# Substitutions in a nanobody against a STAS/SEC14 domain

The nanobody covers one face of a helix and part of a neighbouring strand on a STAS/SEC14 domain-containing protein from Myxococcota. This surface mixes charged side chains, mostly acidic, with small nonpolar patches. All structures and binding changes here are computed, not measured.

Target: MSSHDQPPITVEERGELLITTYYGAATDAQYRAHLEEMDALVESNLRDSSRRWAVIVDASRWLKSTARQRQMHAEWMKRHEEMMRGRTAGIAFVIESALVRGGLTAVLWLAPLPCPHVVVKTLDDAIVWCEQKLCEMRMSAAR

Starting nanobody: DVQLQASGGGSVQAGGSLRLSCVASQNVFRFFSMGWYRQVPGSQRERVALIAASYTVSAGSVEGRFTISRDNAKNSIYLQMNNLKPEDSAVYYCRATLNKEYWGQGTQVTVSS

Modelled complex:
């Protein structure tokens, strides 16, 4: 494991799963680059009208962000609200701390995302949940 | 303190091909967020293609025509540009992000009809 070469945020495409992993503190430049990667992936997926995905946000190793980064992310989410509503089968957040999971669950209850979402403890739980949501979306799209 | 050197531009007729190269001065390149951007005078730089550990992605205007790739042993990324069109004419810049953004000086691509 090479921590010197590990970027603070990575995105992995694994079939229909889009897995974002937070490994450590990102500079604002690194966070902006991450959001540009996400923009490019969304644009690519939207060009294929049959493409669906589910998102995993693996924050089990790192949770912290700056206010500026949270603002950049919120603006990104607002730009992509229609895509989240129509093309994202679900978003699963992986958070190890039960206290933080409870806090995020409460926030999402008050300000829900425009697609199904869940807060879980492990990546395996996130994968199982996301695969179920993808299956449900394919069945409803059989029209 | 990363330096990026972009090269491989030139003039070609529509339908032609070019391969751009971007060499980094450091061997930590495999973990950078990396990509190619282009700019015509009077416009902002636009994203052309990005490369990550497990995927690549291209802008819609170049999808199927341009392919980004990486050779970590040579600290390099490439942009293979096929079926070039006059609207692809621009200065092409490579970018790498480590703790901050690093940009190459650019290489001119000119496509005549």
């Amino acid at each position: 494991m090479s921590s010197h070469d590990q970027p603070p945020i990575t995105v992995e495409e694994r079939g229909e799963l889009l897995i974002t992993t937070y490994y450590g503190a990102a500079t604002d430049a690194q966070y902006r680059a991450h959001l540009e990667e996400m923009d490019a992936l969304v644009e690519s997926n939207l060009r294929d009208s049959s493409r669906r995905w589910a998102v995993i946000v693996d924050a089990s190793r790192w949770l912290k962000s700056t206010a500026r980064q949270r603002q950049m992310h919120a603006e990104w989410m607002k730009r992509h609200e229609e895509m989240m509503r129509g093309r994202t089968a679900g978003i699963a957040f992986v958070i190890e701390s039960a206290l933080v999971r409870g806090g995020l669950t409460a926030v999402l209850w008050l300000a829900p995302l425009p697609c199904p979402h869940v807060v879980v403890k492990t990546l395996d739980d996130a994968i199982v949940w996301c695969e179920q949501k993808l299956c449900e979306m394919r069945m409803s799209a059989a029209r | 303190d990363v330096q990026l050197q972009a090269s491989g531009g030139g003039s070609v007729q529509a339908g032609g091909s070019l391969r751009l190269s971007c060499v980094a001065s450091q061997n930590v390149f495999r973990f950078f967020s990396m990509g190619w951007y282009r700019q015509v005078p009077g416009s902002q730089r636009e994203r052309v293609a990005l490369i990550a550990a497990s995927y690549t992605v291209s802008a819609g205007s170049v999808e199927g025509r341009f392919t980004i790739s990486r050779d970590n042993a040579k600290n390099s990324i490439y942009l293979q540009m096929n079926n070039l069109k006059p609207e692809d004419s621009a200065v092409y810049y490579c970018r790498a992000t480590l703790n901050k953004e690093y940009w190459g000086q650019g290489t001119q691509v000119t496509v005549s009809s």

Numbering is sequential along each chain, without an antibody scheme. Initially, binder Ser33 and Tyr55 hydrogen-bond to target Glu37, while binder Tyr37 and Arg95 engage target Glu36. Framework Arg47 and Glu63 pair with target Glu43 and Arg47, respectively. Each mutant is built from and compared with the current lead, at first this nanobody.

## Ser33 to Asp, Asn99 to Leu

This mutant probably binds far less strongly, the model predicts. CDR1 Ser33 hydrogen-bonds to target Glu37, which aspartate may repel. CDR3 Asn99 has a backbone hydrogen bond with target Thr27. The mutant cannot be placed reliably, so its contacts are unknown.

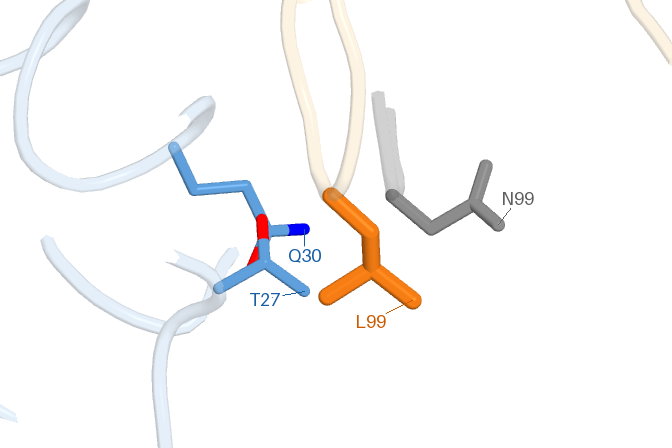
Asn99 to Leu, overlaid on the lead's pose, with the old side chain gray, the new orange, and target Thr27 and Gln30 blue. The close-ups each come from a single predicted structure, whose polar contacts are dashed; the text counts only contacts that most of the models share.

## Phe31 to Tyr, Arg95 to Asn

Predicted binding after these substitutions is, tentatively, much reduced. Binder Phe31 has no steady contact, whereas CDR3 Arg95 forms a salt bridge with target Glu36. Asparagine lacks arginine's charge and reach, which may explain why no dependable pose emerges.

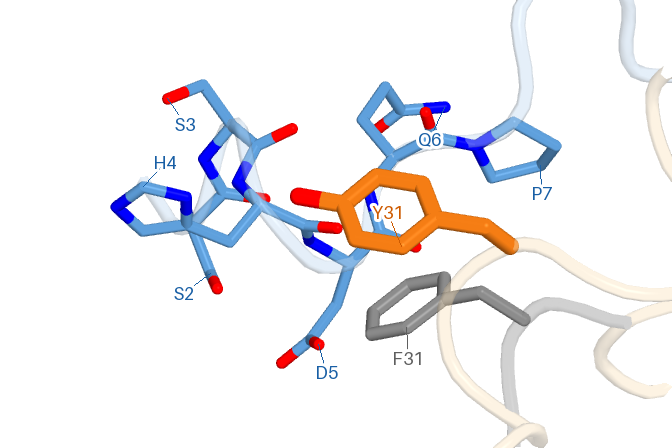
Phe31 to Tyr, overlaid on the lead's pose, with target Ser2 through Pro7.

## Phe32 to Leu, Tyr55 to Arg, Thr97 to Leu, Leu98 to Tyr

For this mutant, modelled binding probably improves. In CDR2, Arg55 keeps tyrosine's packing against target Leu41, hydrogen-bonds to the Val11 backbone, and forms salt bridges with Glu13 and Glu37. Its hydrocarbon stem and positive tip appear to suit this mixed patch.

Binder Leu32 rests on target Ala29, Gln30 and Ala33, whereas phenylalanine has no stable partner. Binder Leu97 covers target Arg32 and Ala33, replacing threonine's contacts with Gln30 and Ala33. Binder Tyr98 loses a backbone hydrogen bond with target Gln30 and only grazes Ala29.

The pose shifts: binder Ser33 replaces Tyr37 in bonding to target Glu36, and binder Arg47 gains a salt bridge with target Asp39. The four substitutions, whose effects cannot be separated, are all carried forward.

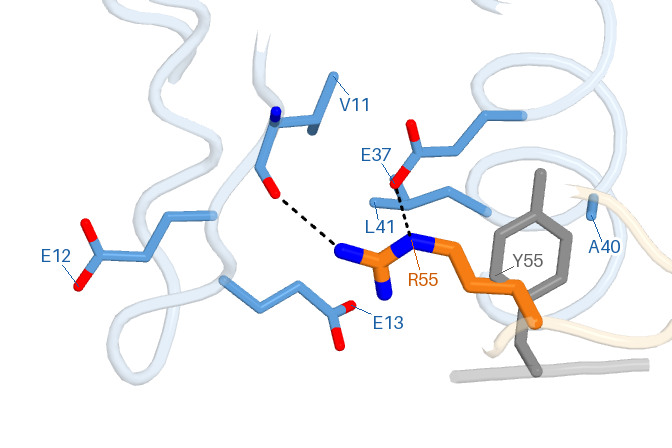
Tyr55 to Arg, with the old binder overlaid on the new pose, beside target Val11, Glu13, Glu37 and Leu41.

## Leu32 to Thr, Ser33 to Thr, Leu50 to Phe, Arg95 to Gly

This mutant is expected to bind much less strongly, and its placement is uncertain. Binder Ser33, Leu50 and Arg95 all contact target Glu36, so three of its partners change together. Glycine cannot supply the salt bridge, and binder Thr32 offers less nonpolar surface than leucine.

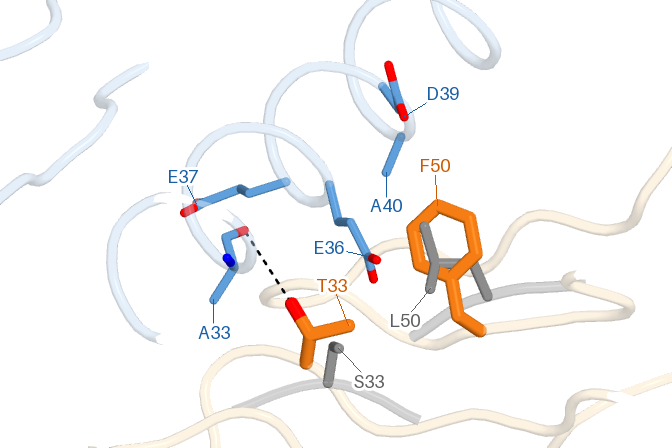
Leu50 to Phe and Ser33 to Thr, with target Glu36, Glu37 and Asp39.

## Arg55 to Tyr, Arg95 to Gln

Computed binding appears sharply reduced. Binder Gln95 has no steady contact, and Tyr55 lies against target Arg70, Leu99, Gly102 and Gly103 in a different pose. Losing the salt bridges to target Glu13, Glu36 and Glu37 plausibly frees the nanobody from the acidic site.

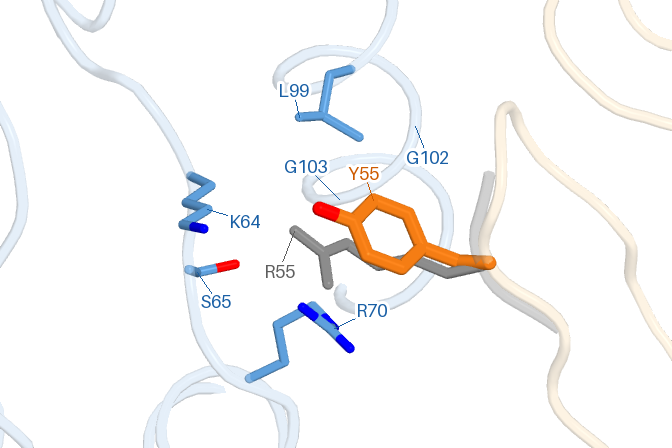
Arg55 to Tyr, with the old binder overlaid on the new pose, beside target Arg70, Leu99, Gly102 and Gly103.

## Arg55 to Lys, Leu97 to Met

Predicted binding probably deteriorates greatly, and no reliable pose results. Lysine preserves the charge but may not span target Glu13 and Glu37 as arginine's broad tip does. Alternatively, flexible methionine may fit target Arg32 and Ala33 less well than leucine.

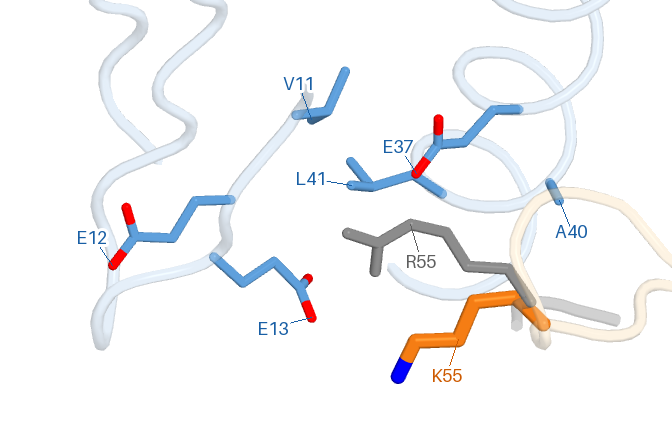
Arg55 to Lys, overlaid on the lead's pose, with target Glu13, Glu37 and Leu41.

## Phe29 to Ser, Asn99 to Asp

This mutant probably binds more strongly, according to the model. Binder position 29 makes no steady contact before or after, and position 99 only brushes target Ala29 in both. The contacts do not explain the gain. Both substitutions join the current lead.

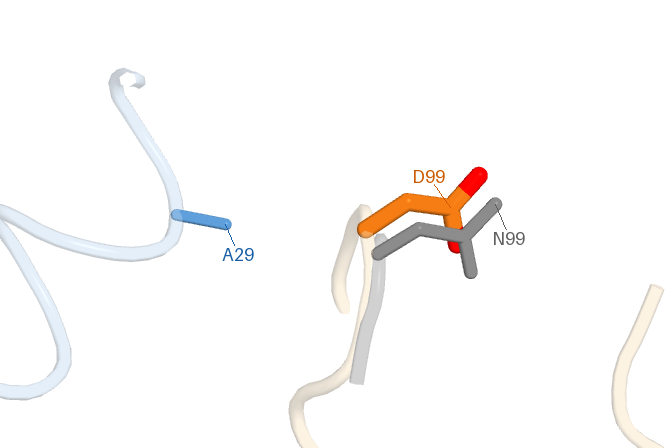
Asn99 to Asp, with target Ala29.

## Leu50 to Tyr, Ala59 to Val

Predicted binding is, tentatively, about unchanged. Binder Tyr50 trades leucine's contact with target Glu36 for packing on Asp39 and Ala40 and hydrogen bonds to their backbones. Binder Val59 remains peripheral, skimming target Glu43 as well as Arg47. The new contacts may merely offset the old, and the current lead stays.

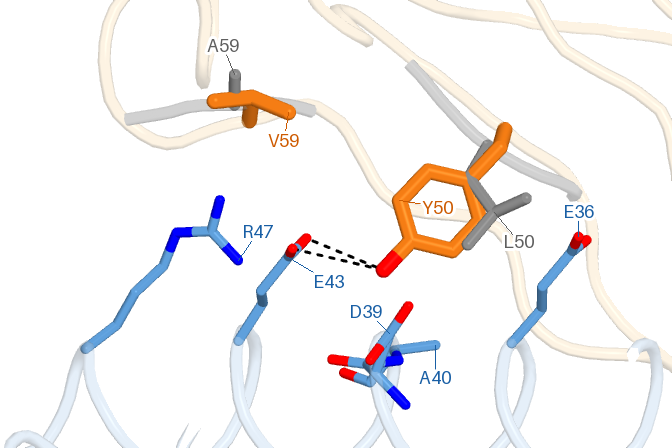
Leu50 to Tyr and Ala59 to Val, with target Glu36, Asp39, Ala40, Glu43 and Arg47.

## Leu32 to Val, Ala53 to Met, Ser58 to Pro, Arg95 to Asn

Modelled binding probably deteriorates severely, leaving the pose unresolved. Asparagine cannot keep the salt bridge to target Glu36, and methionine may crowd Glu37. Valine has less reach toward the helix, while proline could disturb the backbone hydrogen bond with target Arg47.

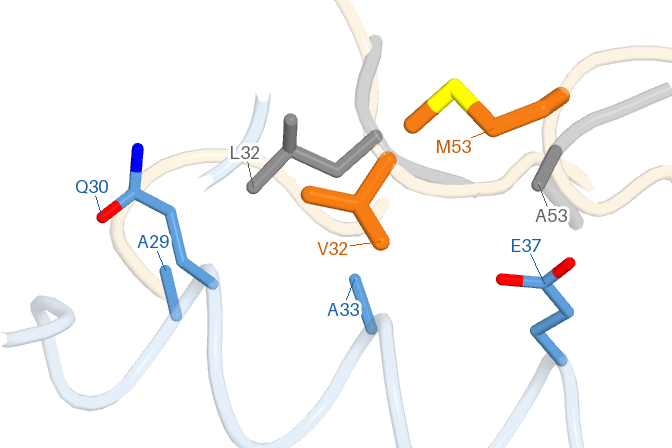
Leu32 to Val and Ala53 to Met, overlaid on the lead's pose, with target Ala29, Gln30, Ala33 and Glu37.

## Ala52 to Asn, Arg55 to His

This mutant is predicted to bind far less strongly, without a trustworthy pose. Binder Ala52 sits against target Glu36 and Glu37, where room may be limited. Histidine, shorter than arginine and mostly neutral, is unlikely to preserve salt bridges to target Glu13 and Glu37.

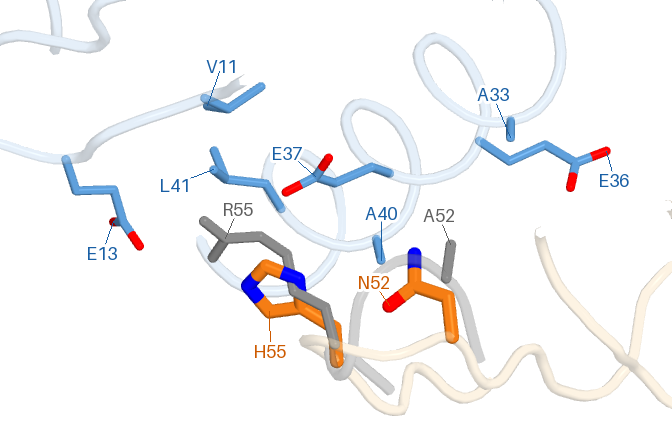
Arg55 to His and Ala52 to Asn, overlaid on the lead's pose, with target Glu13, Glu36 and Glu37.

## Ala59 to Ser, Asp99 to Gly

Computed binding seems greatly reduced. Before and after, binder positions 59 and 99 only graze target Arg47 and Ala29, respectively. However, binder Glu63 loses its packing and salt bridge with target Arg47, suggesting an indirect cost.

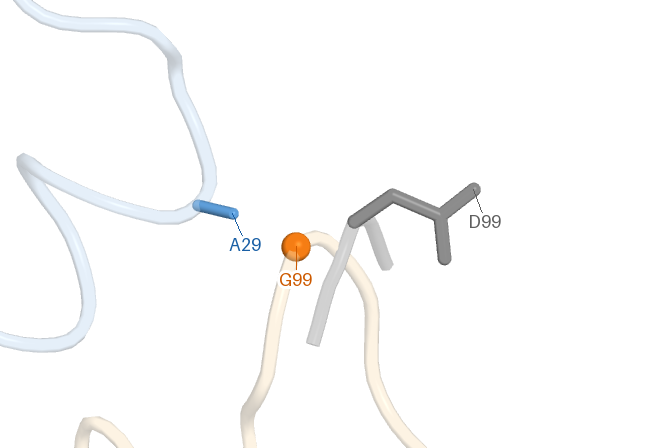
Asp99 to Gly, with target Ala29.

## Ala52 to His, Arg55 to His, Ser58 to Tyr, Leu97 to Tyr

For this mutant, predicted binding probably falls steeply. Both histidines hydrogen-bond to target Glu37, and binder His55 also reaches target Glu13, but arginine's salt bridges are gone. Binder Tyr97 keeps leucine's partners, while the backbone bond at position 58 moves from target Arg47 to Ser44. The shifted pose also breaks binder Arg47's bridge to target Asp39. Hydrogen bonds may be poor replacements for these charge pairs.

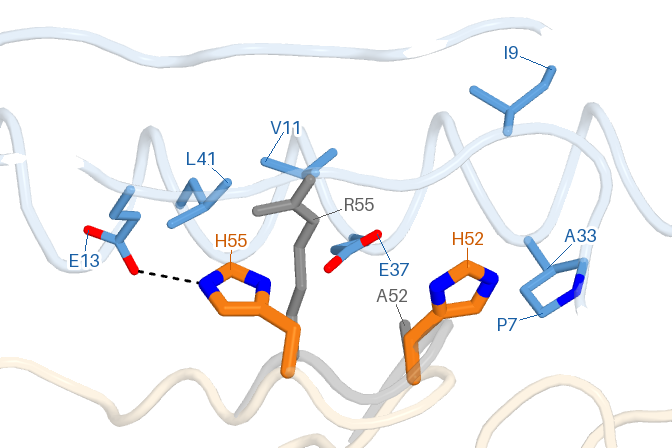
Arg55 to His and Ala52 to His, with the old binder overlaid on the new pose, beside target Glu13, Ala33 and Glu37.

## Leu32 to Ser, Ala53 to Leu

This mutant probably binds much less strongly in the model, which finds no convincing placement. Small, polar serine likely gives up leucine's packing on target Ala29, Gln30 and Ala33. Binder Leu53 may be too bulky where alanine meets target Glu37.

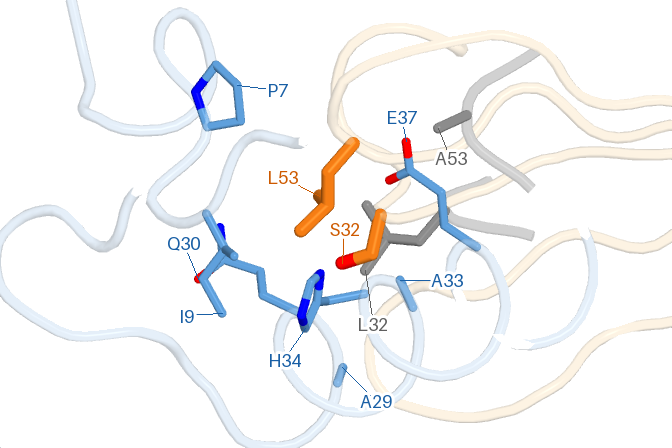
Leu32 to Ser and Ala53 to Leu, with target Ala29, Gln30, Ala33 and Glu37.

## Leu97 to Arg, Asp99 to Gln

Predicted binding is, tentatively, far weaker. Binder Arg97 gives up target Ala29 and Arg32 but forms a salt bridge with Glu37. Binder Gln99 reaches target Asp5 and makes a backbone hydrogen bond with Gln30. As the pose shifts, binder Leu32 leaves the helix for target Pro7, so lost packing may outweigh the added charge pair.

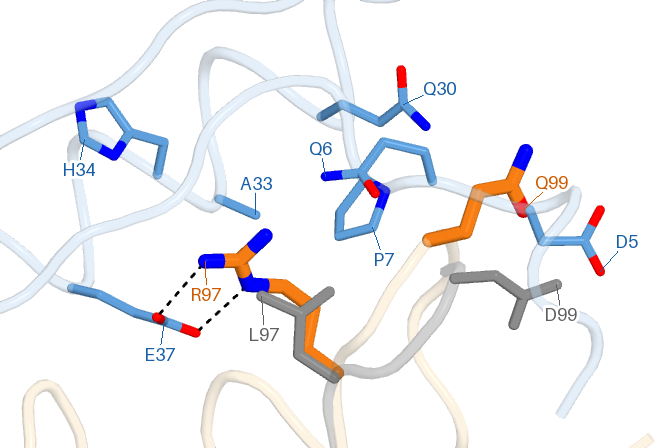
Leu97 to Arg and Asp99 to Gln, with the old binder overlaid on the new pose, beside target Asp5, Gln30 and Glu37.

## Arg55 to Tyr, Lys100 to Gly

Modelled binding probably deteriorates greatly, with no clear pose. Tyrosine fits position 55 in the starting nanobody but cannot form salt bridges with target Glu13 and Glu37. Binder Lys100 scarcely meets target Ala29, although glycine could loosen CDR3.

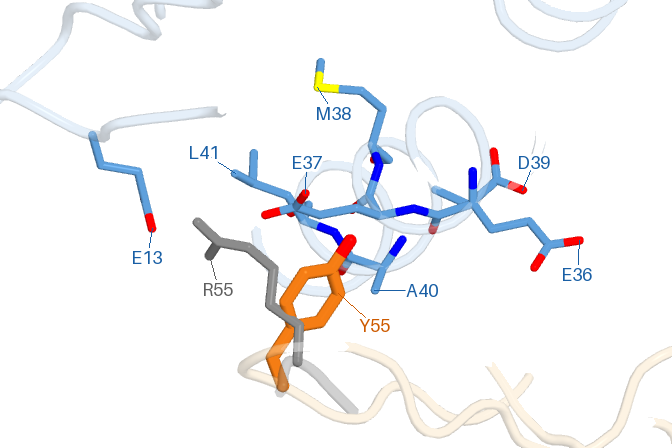
Arg55 to Tyr, overlaid on the lead's pose, with target Glu13, Glu37 and Leu41.

## Leu32 to Ile, Leu97 to Phe, Tyr98 to His, Asp99 to Glu

This mutant is expected to bind far less strongly, and its contacts cannot be assigned. In the current lead, both leucines pack around target Ala29 and Ala33, while binder Tyr98 and Asp99 are marginal. Isoleucine and phenylalanine remain nonpolar, so shape may matter, though no substitution is tested alone.

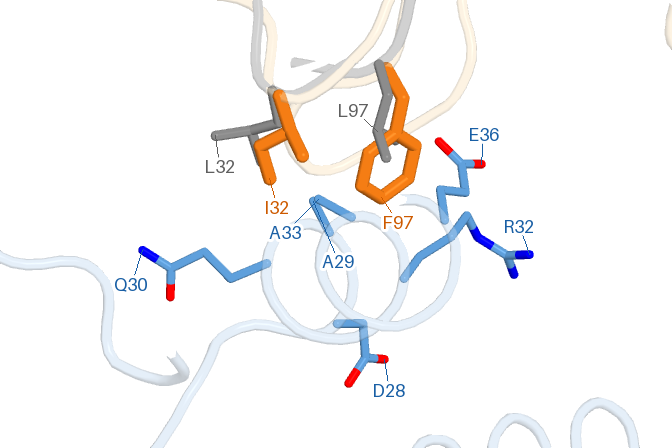
Leu32 to Ile and Leu97 to Phe, overlaid on the lead's pose, with target Ala29, Gln30, Arg32 and Ala33.

## The resulting nanobody

The best design combines Phe29 to Ser, Phe32 to Leu, Tyr55 to Arg, Thr97 to Leu, Leu98 to Tyr and Asn99 to Asp. Its predicted binding is far better than the starting nanobody's, with moderate confidence in the interface.

Final sequence: DVQLQASGGGSVQAGGSLRLSCVASQNVSRFLSMGWYRQVPGSQRERVALIAASRTVSAGSVEGRFTISRDNAKNSIYLQMNNLKPEDSAVYYCRALYDKEYWGQGTQVTVSS

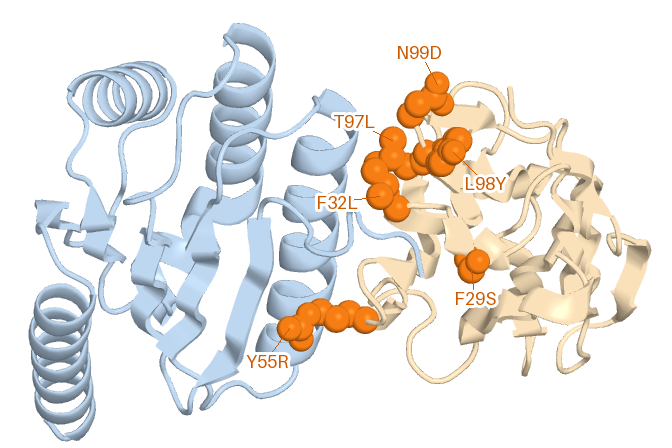
The final complex, with the target pale blue, the binder pale orange and the substituted side chains as orange spheres.

## What this target wants

The predictions favor arginine at binder positions 55 and 95, the first facing target Glu13 and Glu37, the second Glu36. They also favor leucines at binder positions 32 and 97, covering target Ala29 and Ala33. Framework charges extend the interface, with binder Arg47 meeting target Asp39 and Glu43, and binder Glu63 meeting target Arg47. Small residues appear to suit binder positions 33, 52 and 53, while position 50 accommodates leucine or tyrosine.

Because the substitutions come in groups, these preferences are inferences. The predictions argue against replacing Arg55 or Arg95, enlarging binder Ala52 or Ala53, or adding a salt bridge at the expense of leucine packing on the helix.